Single mutations in an antibody Fv directed at a bacterial cupin type-2 domain-containing protein

The site on this bacterial cupin type-2 domain-containing protein poses a problem of mixed chemistry. It consists mostly of loops and short helical segments rich in acidic side chains, interspersed with lysines, exposed backbone groups and some nonpolar residues. A binder has to complement charges of both signs, replace the hydrogen bonds that polar groups otherwise make with water, and fit the nonpolar surface in between.

Target sequence: MKILLKSVILFCMCISFQTINAQDKTYTIEDCVNTFSKDEAIPTKVGYQYWFADKDFLDGRTLKLSVVAPGKSTHAPHQHHEDEFFYVLEGTAKFYLNGKEVVVEANTSLYCPPNSMHGISNAGAIELKYLVIKKYEKQ

Starting Fv: VH: QVELVQSGAEVKKPGESLKISCKGSGYKFRRRYVGWVRQAPGKGLEWMGIIAMLNSNTRYSPSFQGQVTISADKSISTAYLQWSSLKASDTAMYYCATSPNSSQPLDYWGQGTLVTVSS VL: DIALTQPASVSGSPGQSITISCTGTSSDIEELDSVSWYQQHPGKAPKLMIYDEDLRPSGVSNRFSGSKSGNTASLTISGLQAEDEADYYCSSYNEDREIKVFGGGTKLTVL

Co-folded model of the target and the binder:
Amino acid sequence: MKILLKSVILFCMCISFQTINAQDKTYTIEDCVNTFSKDEAIPTKVGYQYWFADKDFLDGRTLKLSVVAPGKSTHAPHQHHEDEFFYVLEGTAKFYLNGKEVVVEANTSLYCPPNSMHGISNAGAIELKYLVIKKYEKQ
Amino acid sequence: QVELVQSGAEVKKPGESLKISCKGSGYKFRRRYVGWVRQAPGKGLEWMGIIAMLNSNTRYSPSFQGQVTISADKSISTAYLQWSSLKASDTAMYYCATSPNSSQPLDYWGQGTLVTVSS
Amino acid sequence: DIALTQPASVSGSPGQSITISCTGTSSDIEELDSVSWYQQHPGKAPKLMIYDEDLRPSGVSNRFSGSKSGNTASLTISGLQAEDEADYYCSSYNEDREIKVFGGGTKLTVL
Repeated sequence: MKILLKSVILFCMCISFQTINAQDKTYTIEDCVNTFSKDEAIPTKVGYQYWFADKDFLDGRTLKLSVVAPGKSTHAPHQHHEDEFFYVLEGTAKFYLNGKEVVVEANTSLYCPPNSMHGISNAGAIELKYLVIKKYEKQ
Repeated sequence: QVELVQSGAEVKKPGESLKISCKGSGYKFRRRYVGWVRQAPGKGLEWMGIIAMLNSNTRYSPSFQGQVTISADKSISTAYLQWSSLKASDTAMYYCATSPNSSQPLDYWGQGTLVTVSS
Repeated sequence: DIALTQPASVSGSPGQSITISCTGTSSDIEELDSVSWYQQHPGKAPKLMIYDEDLRPSGVSNRFSGSKSGNTASLTISGLQAEDEADYYCSSYNEDREIKVFGGGTKLTVL
């Protein structure tokens, strides 16, 4: 009984010490809420973007809003190891995947498999707004 | 719309410790990064490192790794630059500046903190 | 590691255009990335003038323009004015090292 109680007290103190050290990275509910603001958006050559979470936020997980003018794209189709999703919020997107294209409207999820040649562009007459969800490999 | 206010000028002797501060304001400052930039008298700008206000993730220039400590207290929107033992060669103007993330430019700058280290 | 080379000084007369260059100096660097330009008047903090090679922050005059070709970025100031006399720094972000680098700076004199 006495030896077991001392071991439990010591174990609890070690756990408490470890949780105290982890508090440097504790998030409040306010830290987890990020509301888009145009004044905080980053202008681009074709519109603007807003990072709700960038690659230094966590372990490379990101959430970005991209807004692209009619007939434009942020870049040509490209390829990388990381998979990603696009989610179309507003407007009309042309999605390119490995030599094929499709035109989609809002409320559409687009998956880019690892190492695929993929791209997205504005195929409509209004601003294209879409989310980019990606996890970057750290290194 | 973002303002950075740095602590006042410091006159120190070699071997002394020092911690200078950079207090930010503005909506969502807790989501910004704060970088530190050194400018020795009559010299150019040197990037020292950067810290994420939200989680204290820090990146140092190789030239300054182990020479200084960058830290933050997000509850008071303040970043810090700290020396454990100052050298005469640490005499410089030190600027803090912010960016939306670590790869973006330094878009708002503090007024600078002059640190003088002499016998 | 990347180093950025700028001319030590440039000069021009009021109303003229001048260009300040910024060149990467590592043999492994074929292209600069995420180039920005800062203006610093004597005794003042730097001010961001150009980012992402050619974009201007709100409130920066369109007399300031940026460009990039491979390993060299340029800042062009048209219609020079006396208040343009300052030090100008380029900066680039090294994605692999996750660090920023400044050029050595260029003193612009308006004659």

All structures and binding outcomes described here come from computation, not from experiment. Binder residues are marked heavy or light and are numbered sequentially along each chain, without a standard antibody scheme. Each design adds a mutation to the working design, meaning the best variant up to that point, and is compared with it.

(1) As a result of light E95L, predicted affinity decreases. In the starting Fv, this CDR-L3 glutamate forms a salt bridge with target K55. Leucine has no charge to offer the lysine, so loss of the ion pair is a plausible cause, although the mutant cannot be placed reliably enough to describe its contacts. The starting Fv remains the working design.

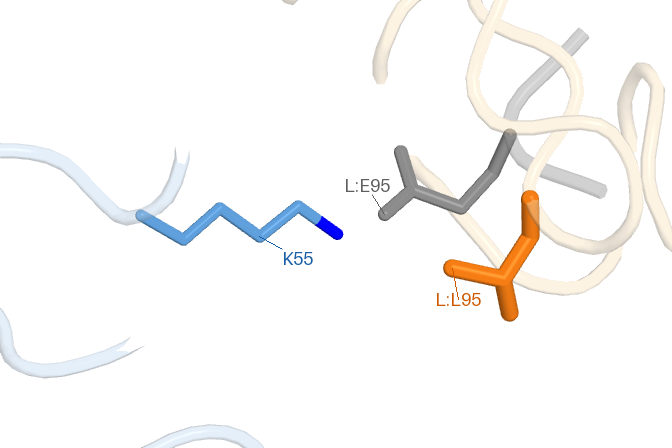
Light E95L is shown beside target K55, with the old side chain in gray, the new one in orange and the target residue in blue. The close-ups each come from a single predicted structure, whose polar contacts are dashed; the discussion ignores those that don't recur across predictions.

(2) The heavy P100K change is predicted to help binding. The proline in CDR-H3 rests against target I42 alone, whereas lysine lies along target E40, A41 and I42 and hydrogen bonds to the backbone of A41. Its long aliphatic stem and terminal amine probably suit a stretch that is both nonpolar and acidic. The neighbouring heavy N101 loses its packing against target D54, apparently a smaller cost. Heavy P100K is carried forward.

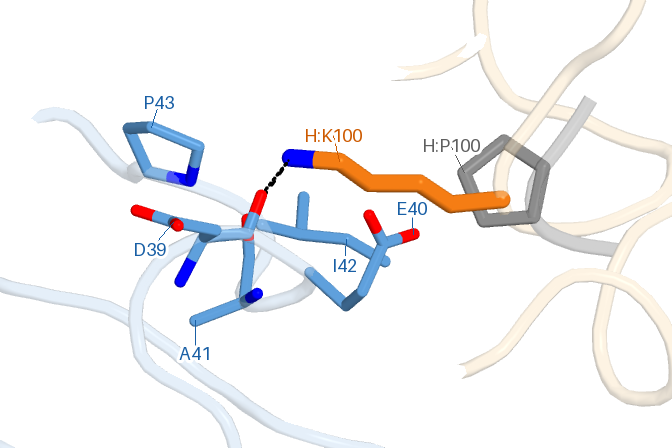
Heavy P100K is shown with target D39, E40, A41, I42 and P43.

(3) Should heavy N57P be made, recognition of the target is expected to continue essentially unaltered. The CDR-H2 asparagine hydrogen bonds to the backbone of target D56, and proline replaces that bond with packing against the same residue. Elsewhere, heavy K28 gains contact with target S37. The exchange appears roughly even, and the working design keeps the asparagine.

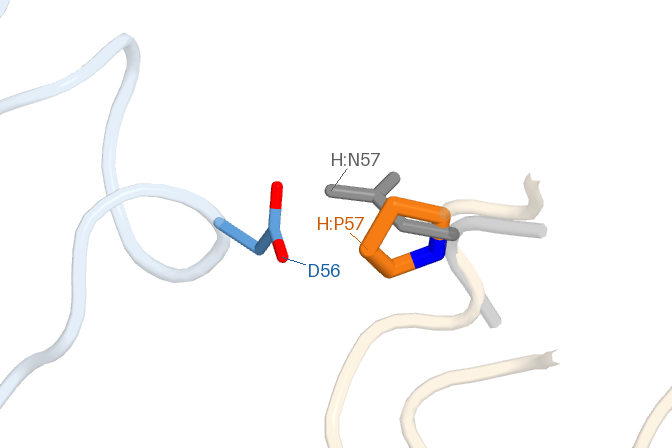
Heavy N57P is shown with target D56.

(4) With the heavy R32P variant, binding is expected to fall far below that of the working design. The arginine in CDR-H1 forms a salt bridge with E40, in a helical segment of the target. Proline removes the positive charge, and it also lacks a backbone amide hydrogen and restricts the shapes a loop can take. These effects may add up, but the modelled arrangement is too uncertain to show how. The mutation is not kept.

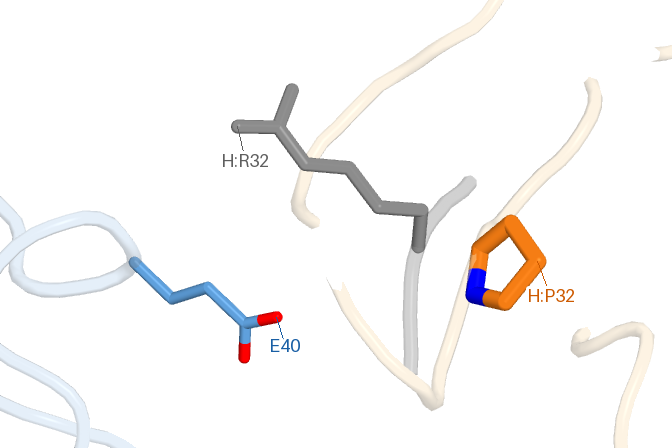
Heavy R32P is shown with target E40.

(5) As a result of heavy N101L, computed affinity increases. The CDR-H3 asparagine only grazes target I42, W51 and D54, while leucine settles against them all. Heavy K28 also gains contact with target S37. The likely reason for the gain is that the target's isoleucine and tryptophan present a nonpolar patch, which a branched hydrocarbon can cover without the cost of stripping water from an amide. Heavy N101L joins heavy P100K in the working design.

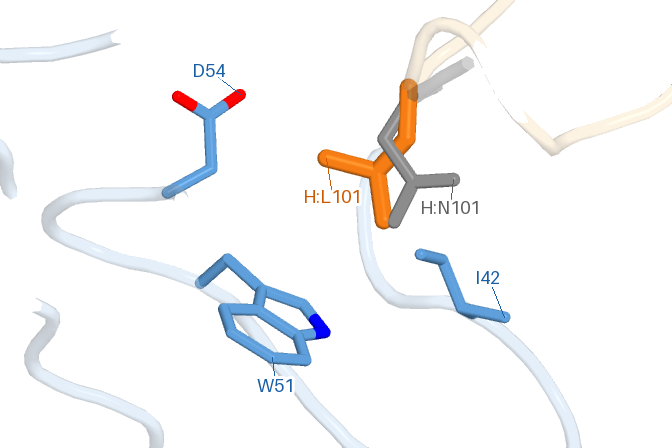
Heavy N101L is shown with target I42, W51 and D54.

(6) The heavy L54F change hurts modelled binding. Leucine at this CDR-H2 position sits against target Y27, D31 and F57, and phenylalanine touches the same residues. The visible loss lies elsewhere, in the hydrogen bond from heavy R31 to the backbone of target E30. The larger, rigid ring may fit less well and shift its neighbours, though the contacts do not establish this. The leucine stays.

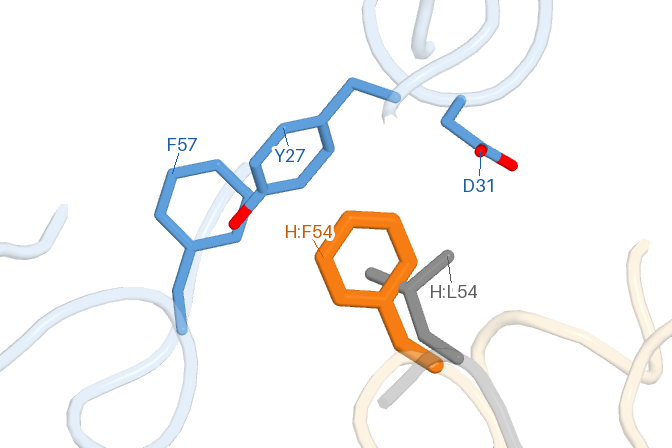
Heavy L54F is shown with target Y27, D31 and F57.

(7) If light E53H is made, predicted recognition stays about the same. In the current working design, this CDR-L2 glutamate has only marginal contact with target K45, and histidine does no more. Heavy K74, in the framework, gains a hydrogen bond to the backbone of target T26 without evident benefit. The charge at light position 53 seems to matter little here, and the mutation is not adopted.

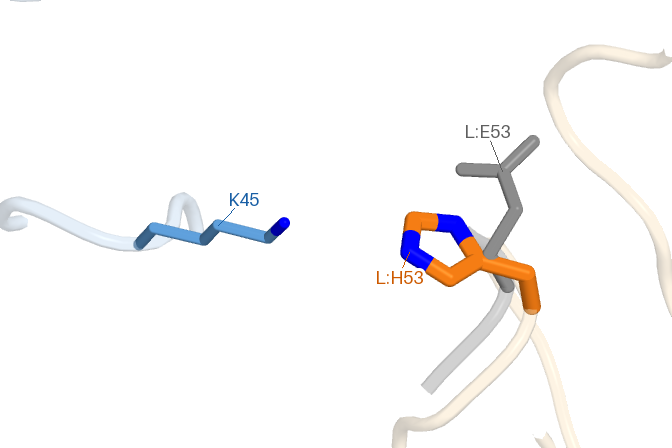
Light E53H is shown with target K45.

(8) Once light Y51F is introduced, binding is expected to increase relative to the working design. The tyrosine, a framework residue next to CDR-L2, scarcely reaches target P43, whereas phenylalanine packs against it. The adjacent light D52 also gains a salt bridge with target K45 and a hydrogen bond to it from its own backbone. Removing the hydroxyl plausibly lets the ring approach the nonpolar proline and brings the loop into position beside the lysine. The working design now carries heavy P100K+N101L and light Y51F.

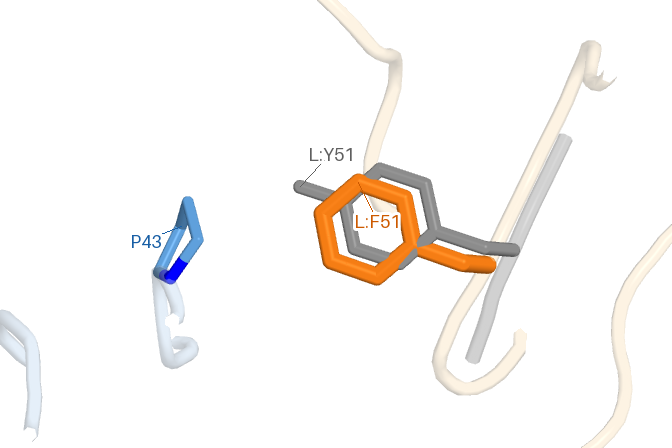
Light Y51F is shown with target P43.

(9) With heavy K28R, predicted affinity holds. The CDR-H1 lysine hydrogen bonds to target N34, Y50 and the backbone of T35, and lies against S37. Arginine preserves these contacts except for the bond to target N34. Either long, positively charged donor appears able to serve this polar cluster. The working design retains lysine.

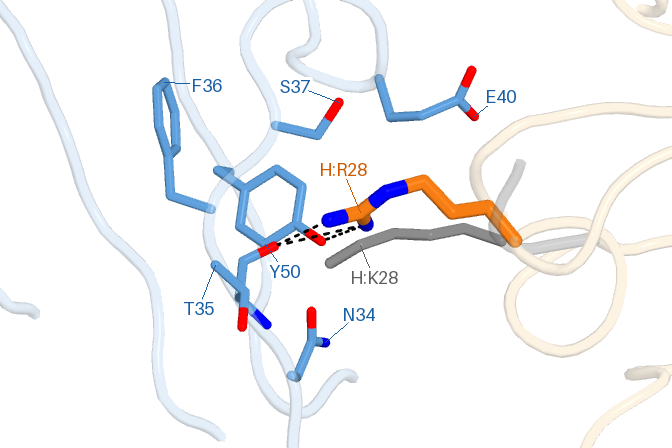
Heavy K28R is shown with target N34, T35, F36, S37, E40 and Y50.

(10) The heavy N55S change is neutral for computed binding. The CDR-H2 asparagine contacts target K25 and Y27 and hydrogen bonds to Y27 and the backbone of D56. The shorter serine loses target Y27 but keeps the other contacts. Meanwhile, heavy N57 gains packing and a hydrogen bond with target D56, which may compensate for the loss. The mutation is not carried forward.

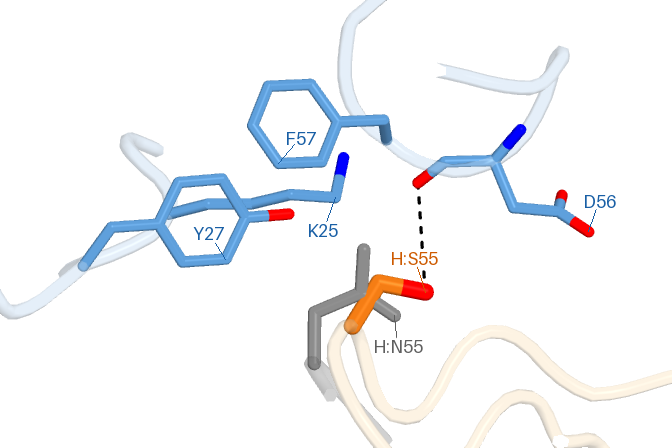
Heavy N55S is shown with target K25, Y27, D56 and F57.

(11) Should light E53G be made, recognition is predicted to remain much as it is. The glutamate forms a salt bridge with target K45 in the present working design, and glycine makes no persistent contact with the target. Light D52 and D54 also pair with that lysine in the working design, so the bridge is probably redundant. This agrees with the tolerance for histidine at the same position. The working design is unchanged.

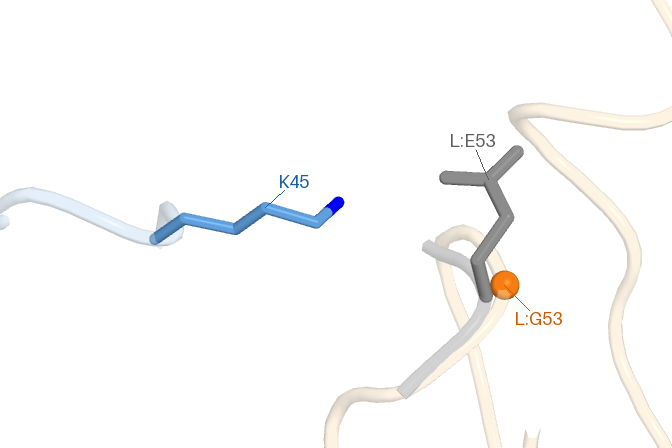
Light E53G is shown with target K45.

(12) For the heavy K100Y variant, binding is expected to decrease sharply relative to the working design. Tyrosine still lies against target E40 and I42, but lacks the lysine's hydrogen bond to the backbone of A41. The salt bridge between heavy R32 and target E40 also disappears, and heavy K28 shifts its packing from target S37 to E40. A bulky, neutral ring thus seems both to forfeit the lysine's polar contribution and to disturb a neighbouring ion pair. Lysine is retained.

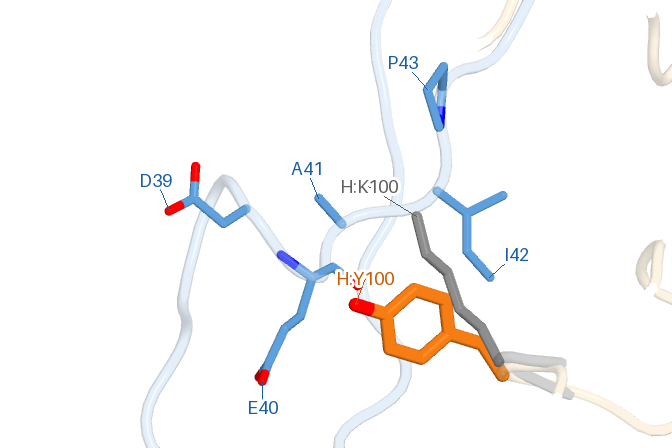
Heavy K100Y is shown with target D39, E40, A41, I42 and P43.

(13) After heavy R31Y, modelled affinity holds. The CDR-H1 arginine hydrogen bonds to the backbone of target D31 and V33 and rests against N34. Tyrosine keeps these contacts and adds a bond to the backbone of target E30, as does heavy Y27, while heavy K28 trades packing against target S37 for E40. Because position 31 of the heavy chain bonds to backbone groups, it probably needs no charge. The added bonds bring no clear advantage, and arginine stays.

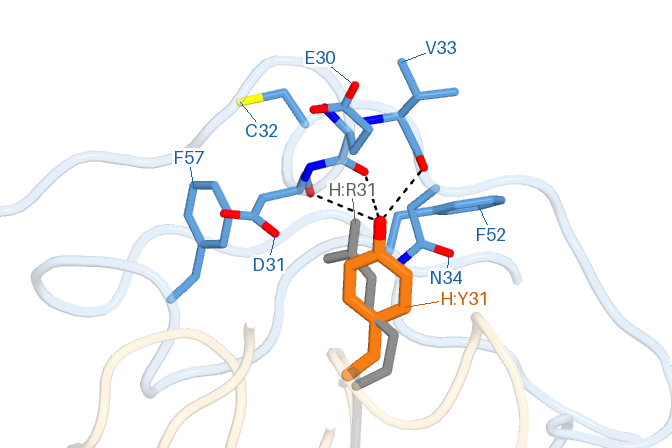
Heavy R31Y is shown with nearby target residues, including E30, D31, V33 and N34.

(14) The heavy R32S change is predicted to hurt binding. Serine gives up the salt bridge with target E40 and finds no lasting contact in its place. Heavy K100 also loses its hydrogen bond to the backbone of target A41, and heavy K28 moves from target S37 to E40. Since serine and proline both fare worse than arginine, the ion pair itself probably matters, and the larger penalty for proline may reflect added backbone strain. The mutation is set aside.

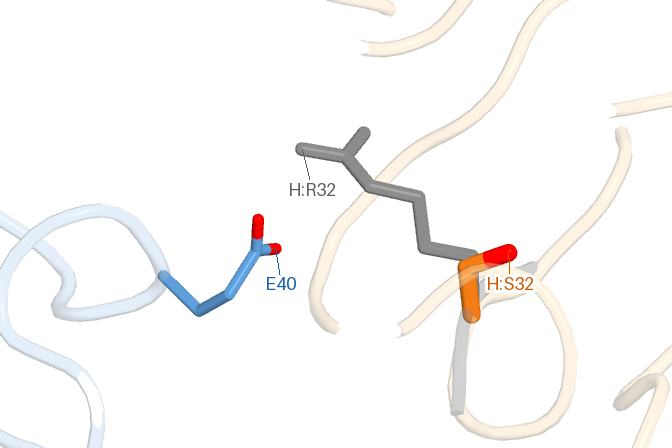
Heavy R32S is shown with target E40.

(15) If heavy Q104E is made, recognition of the target is expected to continue at about the same level. Glutamine and glutamate at this CDR-H3 position both lean against target I42. Their similar shapes suggest that the contact depends on the carbon stem they share more than on the terminal group. The working design keeps glutamine.

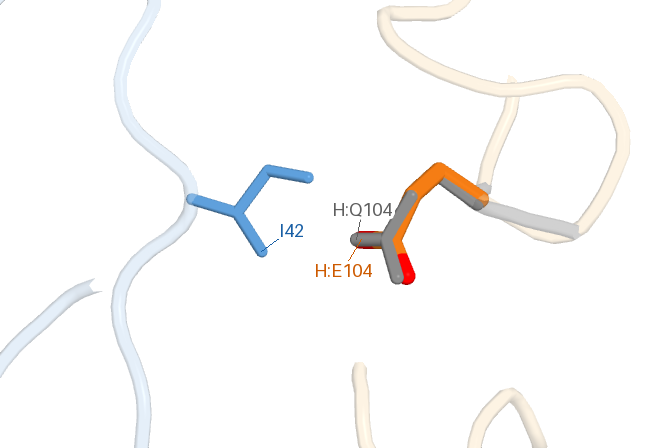
Heavy Q104E is shown with target I42.

The best variant overall is design 8, which combines heavy P100K+N101L with light Y51F. Its predicted binding is far better than that of the starting Fv, and its interface is modelled with confidence.

Final Fv: VH: QVELVQSGAEVKKPGESLKISCKGSGYKFRRRYVGWVRQAPGKGLEWMGIIAMLNSNTRYSPSFQGQVTISADKSISTAYLQWSSLKASDTAMYYCATSKLSSQPLDYWGQGTLVTVSS VL: DIALTQPASVSGSPGQSITISCTGTSSDIEELDSVSWYQQHPGKAPKLMIFDEDLRPSGVSNRFSGSKSGNTASLTISGLQAEDEADYYCSSYNEDREIKVFGGGTKLTVL

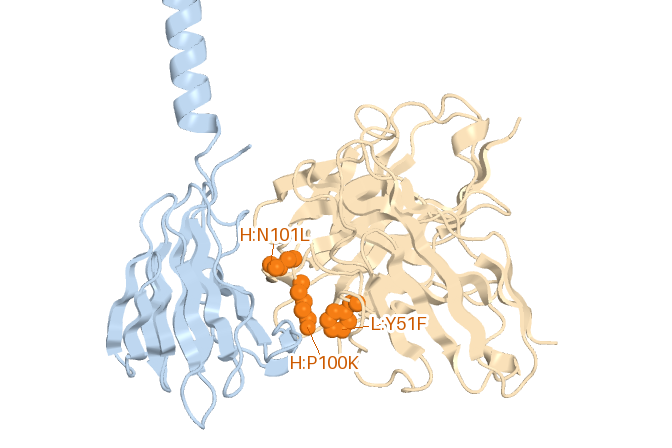
The whole final complex is shown with the target in pale blue, the binder in pale orange and the side chains of heavy P100K+N101L and light Y51F as orange spheres.

The predictions favor a binder that meets the target segment from E40 to P43 with positive charge at the acidic end and nonpolar side chains beyond it. That means arginine at heavy 32 to pair with target E40, lysine at heavy 100 to reach the backbone of target A41, leucine at heavy 101 to cover target I42 and W51, and phenylalanine at light 51 against target P43. Elsewhere, they favor leucine at heavy 54 beside target Y27 and F57, and glutamate at light 95 opposite target K55. Heavy R30 and K74 pair with target D31, and heavy Y33 bonds to target D54 and D56, but their importance is untested.

Heavy positions 28, 31, 55, 57 and 104 and light position 53 each accept the substitutions tried with little predicted effect. The predictions disfavor removing the charges that face target E40 and K55, especially by placing proline at heavy 32, and they disfavor aromatic rings at heavy 54 and, more strongly, heavy 100.